Interviewer: The target is a RiboL-PSP-HEPN domain-containing protein from Azospirillaceae: MTLFTDILLAHATADQVMFDHIRQALDAGDDTRLQELNLMSEVNDNAYCFLLFARFEAAIKARSQQVISAMRCQAQGPERRAWDVVSHDGLYFLNHVALLTDKGGSDYRDIQELYKDRNAIAHGRFAETKPNVPAIAAKLSGILSRLEGIP

The starting design is a 71-residue minibinder: MKSKLSKKNRKALRRLERERELNKEFLELYLEYEEGLEEIERSGSDSPPELAEFYEEKFEKIEKRREEVEE

Computed backbone of the complex, before any changes:
């Protein structure tokens, strides 16, 4: 199993349950139940989006730490001291991303947009648009495959 | 009125069913991609960029079809 597979399999199971219940509510014309199920579906998709991003954050941090360690071994003088400070003090998440991607590129921008949703969820709100969990996983996986790193 | 609501619910159900079909296709494709990545990792090789490009094109086709459903 790779980084996101277990999350996607769990989400697919929950999504099937939601689909079956929503289908029943639509067939019955039960609008109250449909509203409850739509809210539950949105909660589920937001929760799985958050889990995907948490795994992605861990992968980004791990790869960034590998780069930082490599640069500390290669650098000398003022440059090495700068990398020592980075290693000791740490980085904010988007700074880790900037070490691994082109800040002017689409991957960086896509991460920024998803990070907005992650922060909304962390503060007890929903993403602006109901997350498409499989599509987000594929996007994050593609970004991970393109990360710049140690030659 | 009642007939109008039932017609709206039938349309919503058809969209929901189509969305689920596309989600199943996407998940199956993603699992295939991840199995490919895992196999390469076990062999000790780096993943070739062509593998990611191959699956990204397929994911994009599914997402384009999803946009057509929402129309």
């Amino acid at each position: 199993m790779t980084l996101f597979t277990d999350i996607l399999l769990a989400h697919a199971t929950a999504d099937q349950v939601m689909f079956d219940h929503i289908r029943q509510a639509l067939d019955a014309g039960d609008d109250t139940r449909l509203q409850e199920l739509n809210l539950m579906s949105e909660v589920n998709d937001n929760a799985y989006c958050f889990l995907l991003f948490a795994r992605f954050e861990a992968a980004i941090k791990a790869r960034s730490q590998q780069v930082i360690s490599a640069m500390r071994c290669q650098a000398q003088g003022p440059e090495r001291r700068a990398w020592d400070v980075v290693s000791h003090d740490g980085l904010y998440f988007l700074n880790h991303v900037a070490l691994l991607t082109d800040k002017g590129g689409s991957d960086y921008r896509d991460i920024q947009e998803l990070y907005k949703d992650r922060n909304a969820i962390a503060h007890g709100r929903f993403a602006e648009t109901k997350p498409n969990v499989p599509a987000i996983a594929a996007k994050l996986s593609g970004i991970l495959s393109r990360l710049e790193g140690i030659p | 009125m009642k007939s109008k609501l039932s017609k709206k619910n039938r349309k919503a159900l058809r969209r929901l069913e189509r969305e689920r079909e596309l989600n199943k296709e996407f998940l199956e494709l993603y699992l295939e991609y991840e199995e490919g990545l895992e196999e390469i990792e076990r062999s000790g090789s780096d993943s070739p960029p062509e593998l990611a490009e191959f699956y990204e094109e397929k994911f994009e086709k599914i997402e384009k079809r999803r946009e057509e459903v929402e129309e």

Where do they meet?

Designer: On a mostly helical surface of the target. In the binder's first helix, the stretch from N9 to R20 covers target Q16, F19, I22, R23 and L26. Binder F26 and Y30 lie against a patch formed by target L8, P134, A135, A137 and A138, while binder E34 reaches the target's N-terminus. The second helix adds F59 against target A138 and a salt bridge from E56 to target R146. All structures and binding outcomes here are computational estimates, and none has been measured.

Interviewer: Call the best design so far the parent. What does L16H do to it?

Designer: It is predicted to weaken binding. Binder L16 rests against target F19 and I22, and a polar histidine probably suits these hydrophobic neighbours less well. The mutant cannot be placed reliably, so its contacts are unknown.

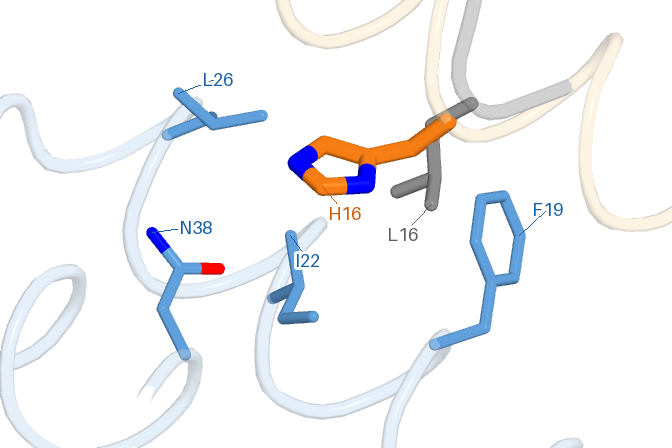
L16H beside target F19, I22, L26 and N38, with the old side chain gray, the new one orange and target residues blue. The close-ups each come from a single predicted structure, whose polar contacts are dashed; the description keeps to bonds found in a majority of the models.

Interviewer: What about R20Q/E63K?

Designer: Predicted binding is about unchanged, and the parent stays. Binder Q20 still hydrogen-bonds to target Q16 and lies against F19, suggesting that this role needs no positive charge. In the second helix, E63 only grazes target N132 and A135, and K63 makes no lasting contact.

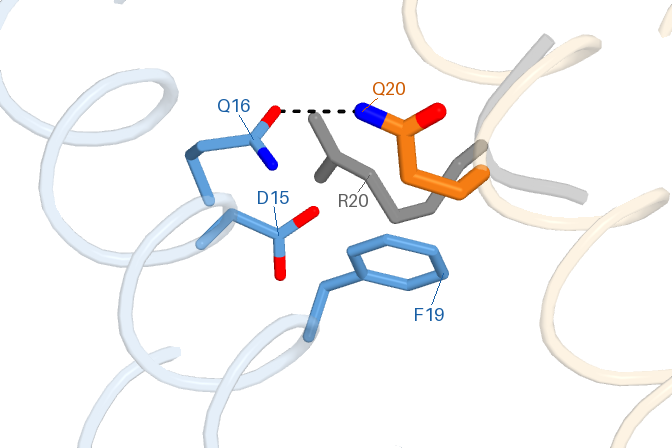
R20Q with target D15, Q16 and F19.

Interviewer: And Y30Q/R66M?

Designer: That is a poorer predicted binder, with no dependable placement. In the parent, Y30 covers target L8, A137 and A138, whereas R66 just brushes target N132. Losing the aromatic ring is a plausible cause, but this mutant cannot separate the mutations.

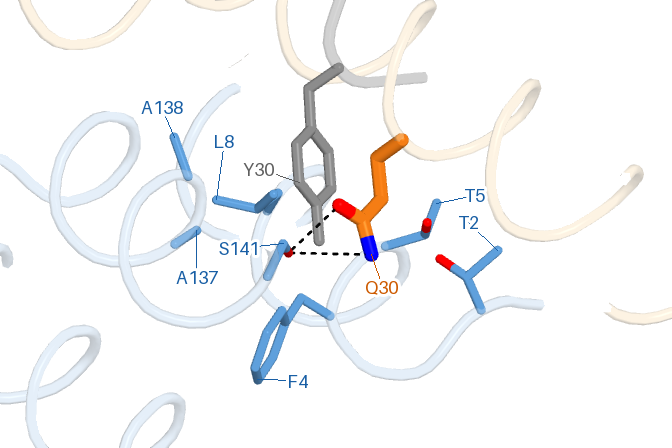
Y30Q among target residues including L8, A137, A138 and S141.

Interviewer: How does R20K/Y30I fare?

Designer: Predicted affinity falls, and the bound arrangement is uncertain. Lysine may not reproduce arginine's contacts with target Q16 and F19, and isoleucine may be too short to span target L8, A137 and A138. Either could be responsible.

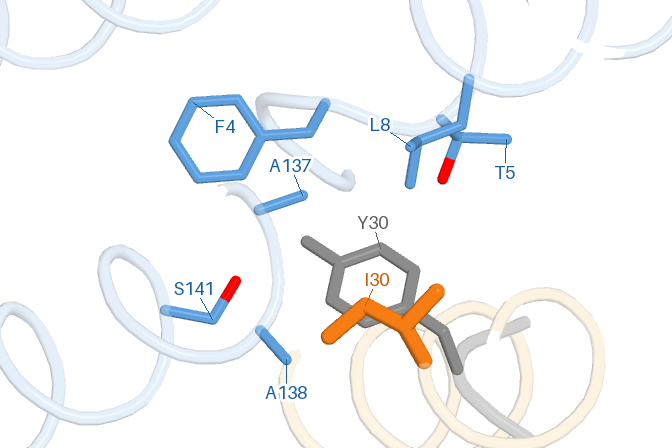
Y30I with target F4, T5, L8, A137, A138 and S141.

Interviewer: What happens with R66E alone?

Designer: It is predicted to impair binding. Binder R66, in the second helix, has only marginal contact with target N132, and the mutant gives no trustworthy complex, so contacts don't explain this. Extra negative charge on an already acidic binder may matter.

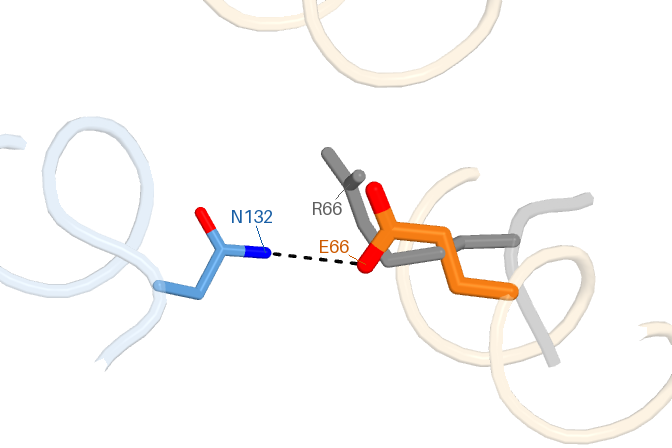
R66E near target N132.

Interviewer: What of L37Y/A52T?

Designer: Predicted binding stays about level, so neither is kept. Binder L37 skims target S141, while Y37 leans on target M1. At binder position 52, threonine's hydroxyl turns a faint contact with target S145 into a hydrogen bond. Binder Y30 also gains a hydrogen bond to target S141, but E34 loses its bond to target T2. New contacts need not add up to a gain.

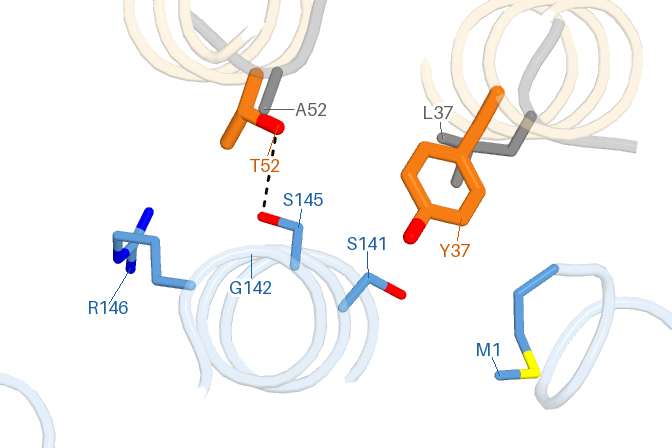
L37Y/A52T with target M1, S141, G142, S145 and R146.

Interviewer: And L31I?

Designer: Predicted affinity rises sharply, and this mutant becomes the parent. Either side chain, in the first helix, only brushes target T5 and L9. The differences appear nearby: binder E34 gains hydrogen bonds to the backbone of target F4 and T5, and binder Y30 bonds to target S141. Isoleucine branches closer to the backbone, which may adjust how the helix sits and let E34's carboxylate meet exposed amides at the start of the target's helix.

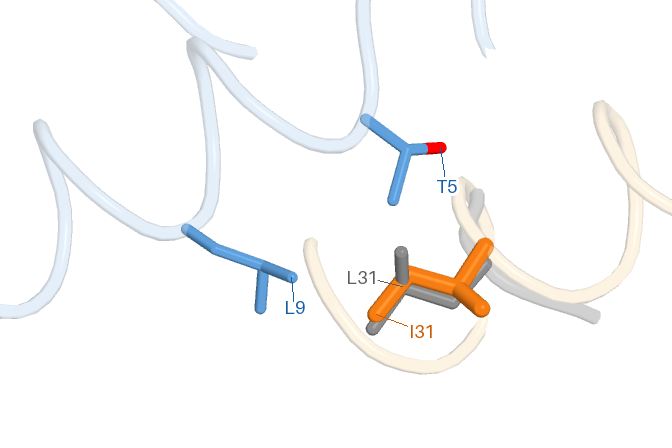
L31I beside target T5 and L9.

Interviewer: What does Y30Q do by itself on this parent?

Designer: Predicted binding is greatly reduced. The parent's Y30 nestles against target F4, L8, A137, A138 and S141, hydrogen-bonding to that serine, while the mutant has no reliable placement. Glutamine can form hydrogen bonds too, so the missing ingredient is probably the ring's broad nonpolar surface.

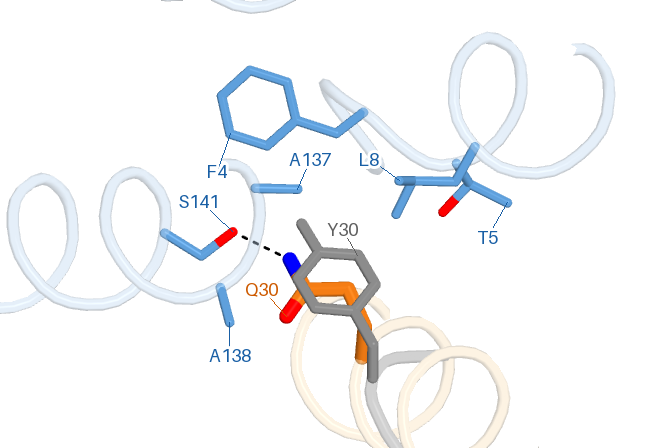
Y30Q with target F4, T5, L8, A137, A138 and S141.

Interviewer: How about L27T/E41K?

Designer: It is a far poorer predicted binder. Binder T27 still meets target L8, and position 41 trades a glancing contact with target M1 for one with E148. Binder R20 swaps its hydrogen bond to target Q16 for a salt bridge with D15, and binder I31 settles against target T5. However, Y30 loses its bond to target S141, and E34 its bond to the backbone of target F4. The helix seems to shift unfavorably, though either mutation could cause that.

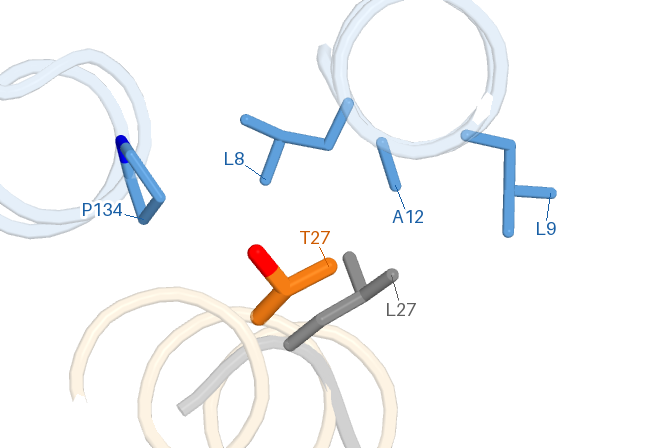
L27T with target L8, L9, A12 and P134.

Interviewer: And Y30Q/E34M?

Designer: Predicted affinity falls steeply, leaving no credible bound arrangement. Methionine cannot replace binder E34's hydrogen bonds to the backbone of target L3, F4 and T5 or to the T5 side chain. Still, Y30Q alone is already very costly, so E34M's share is unknown.

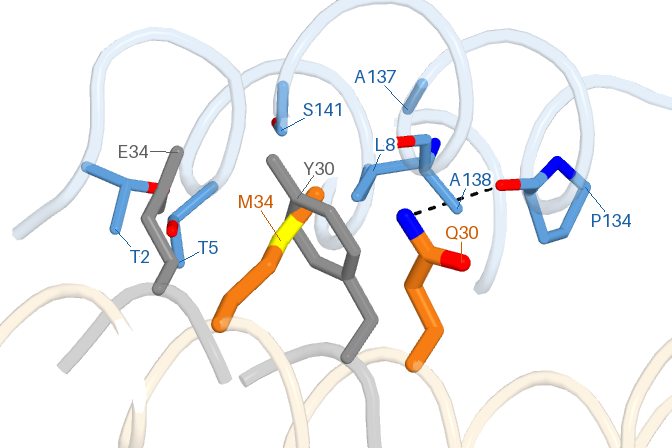
Y30Q/E34M among target residues including T2, T5, L8, A138 and S141.

Interviewer: What is the effect of E17V?

Designer: It is predicted to weaken binding substantially. Binder E17 lies against target F19 and forms a salt bridge with R23. The mutant's position is unresolved, but a short, uncharged valine cannot keep that pairing, and it is also less suited to a helix.

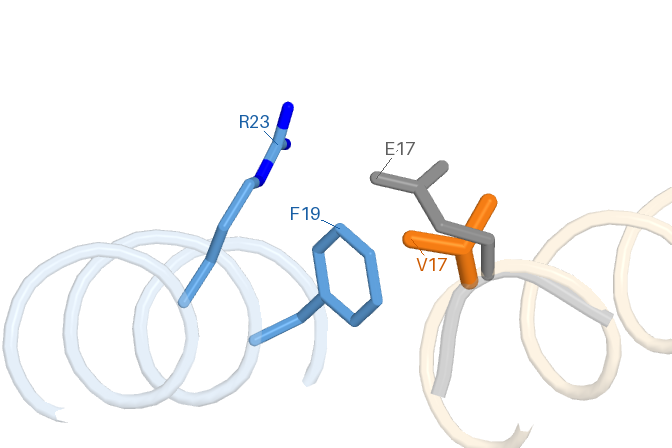
E17V laid onto the parent's pose, with target F19 and R23.

Interviewer: What about K2S/P48K?

Designer: Predicted binding is improved, and both join L31I in the parent. Binder position 2, in a loop, makes no persistent contact either way. P48 makes none either, but K48 reaches from the second helix to target S145. Binder Y33 now rests on target S141, while L5 leaves target D27 and Y30 loses its hydrogen bond to target S141. The new contact points toward P48K, although neither mutation is isolated.

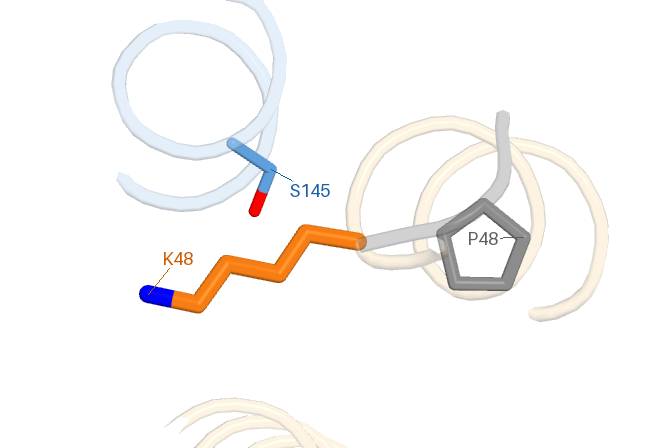
P48K beside target S145, with the old binder laid onto the new pose.

Interviewer: And I40V?

Designer: Predicted affinity is essentially unchanged, so I40 stays. Neither side chain at this first-helix position engages the target steadily, which probably explains why trimming it matters little.

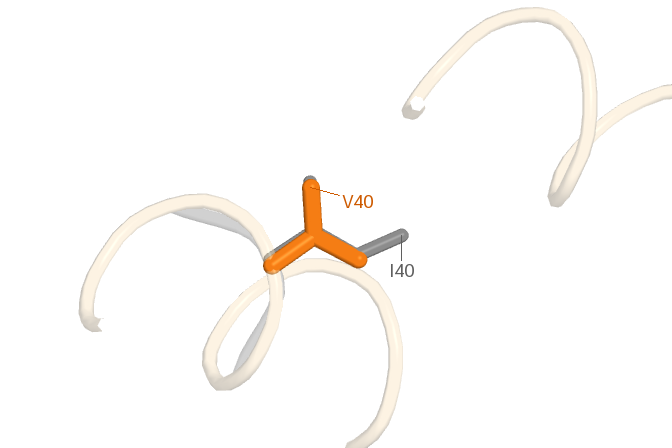
I40V, with no target residue close enough to be drawn.

Interviewer: How does N23K fare?

Designer: It is about as good a predicted binder as the parent, and isn't kept. Binder N23 hardly reaches target D15, whereas K23 forms a salt bridge with it, and binder R66 gains a hydrogen bond to target N132. The cost of desolvating the charges and restraining lysine may cancel the benefit.

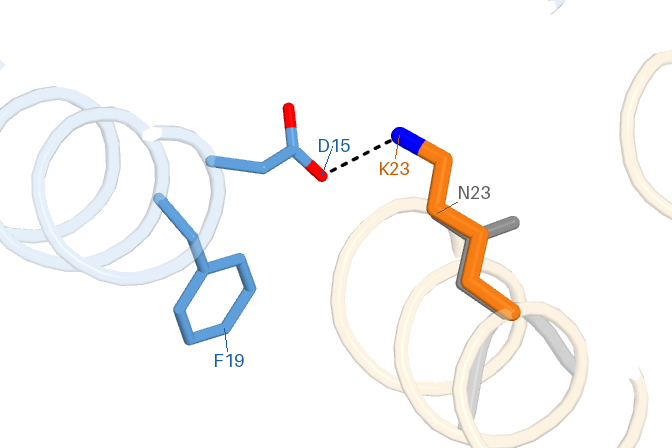
N23K with target D15 and F19.

Interviewer: And the combination N23K/L27T?

Designer: Predicted binding is again about unchanged, and the parent stands. Binder K23 pairs with target D15 and touches P134. T27 only skims target L8 and P134, where leucine sits firmly on L8, while binder I31 gains contact with target L9. This tolerance casts suspicion on E41K in L27T/E41K, but the parent differs and K23 may compensate.

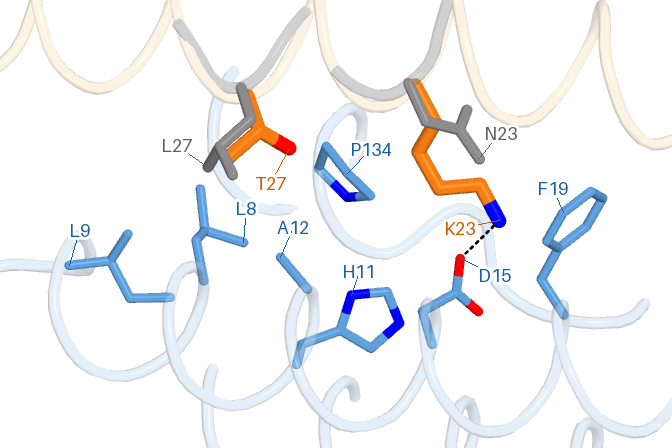
N23K/L27T among target residues including L8, L9, D15 and P134.

Interviewer: What does Y30L do?

Designer: It is predicted to impair binding severely. Binder L30 keeps target L8 and A138 and adds P134, but gives up F4, A137 and S141. Binder E34 leaves target L3 for contacts with T2 and S141, while binder N9 and L27 lose their packing against target L26 and L8, respectively. Leucine apparently cannot fill the ring's space, and the interface rearranges.

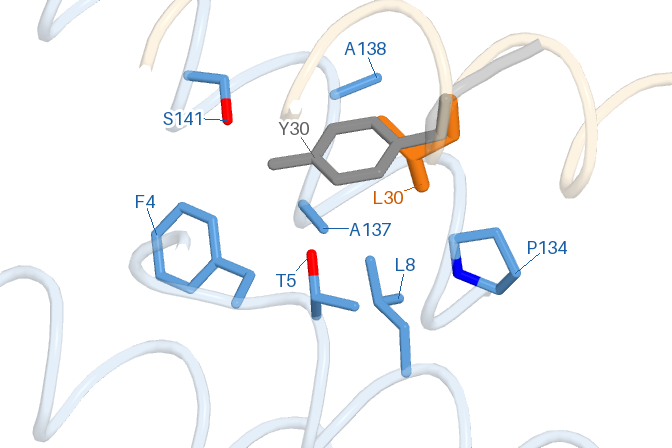
Y30L with target F4, T5, L8, P134, A137, A138 and S141.

Interviewer: And Y30M?

Designer: This is also a much poorer predicted binder. Binder M30 retains target L8, A137 and A138 but misses F4 and S141, and binder E34's packing moves from target L3 and T5 to T2. Even a long, flexible hydrophobic chain seems unable to replace tyrosine's shape.

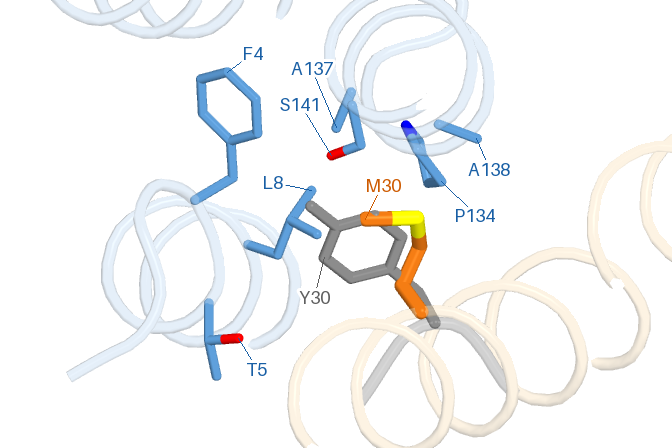
Y30M with target F4, T5, L8, P134, A137, A138 and S141.

Interviewer: Which design is best overall?

Designer: The one carrying K2S/L31I/P48K, a far better predicted binder than the start, with a confidently modelled interface: MSSKLSKKNRKALRRLERERELNKEFLELYIEYEEGLEEIERSGSDSKPELAEFYEEKFEKIEKRREEVEE

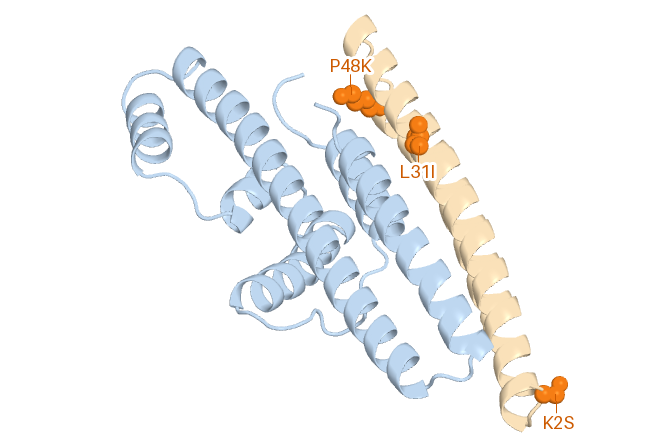
The whole final complex, with the target pale blue, the binder pale orange and the K2S, L31I and P48K side chains as orange spheres.

Interviewer: So what does this target want from a binder?

Designer: The predictions favor tyrosine at binder position 30, spanning target F4, L8, A137, A138 and S141. Its ring seems more important than its hydrogen bond, which comes and goes without tracking the outcome. They also favor hydrophobic L16 against target F19 and I22, and acidic E17 opposite target R23. Isoleucine is preferred over leucine at 31, possibly by helping E34 engage the target's N-terminal backbone, and S2 with K48 is favored as a pair. Position 20 appears to accept arginine or glutamine beside target Q16. Binder F26, E56 and F59 keep their contacts, though no mutant tests them.

The predictions argue against glutamine, leucine or methionine at 30, histidine at 16, valine at 17, glutamate at 66, and the pairs R20K/Y30I and L27T/E41K. Extra polar contacts with target D15 or S145 bring no clear predicted gain, so preserving the hydrophobic fit and the salt bridge to target R23 comes first.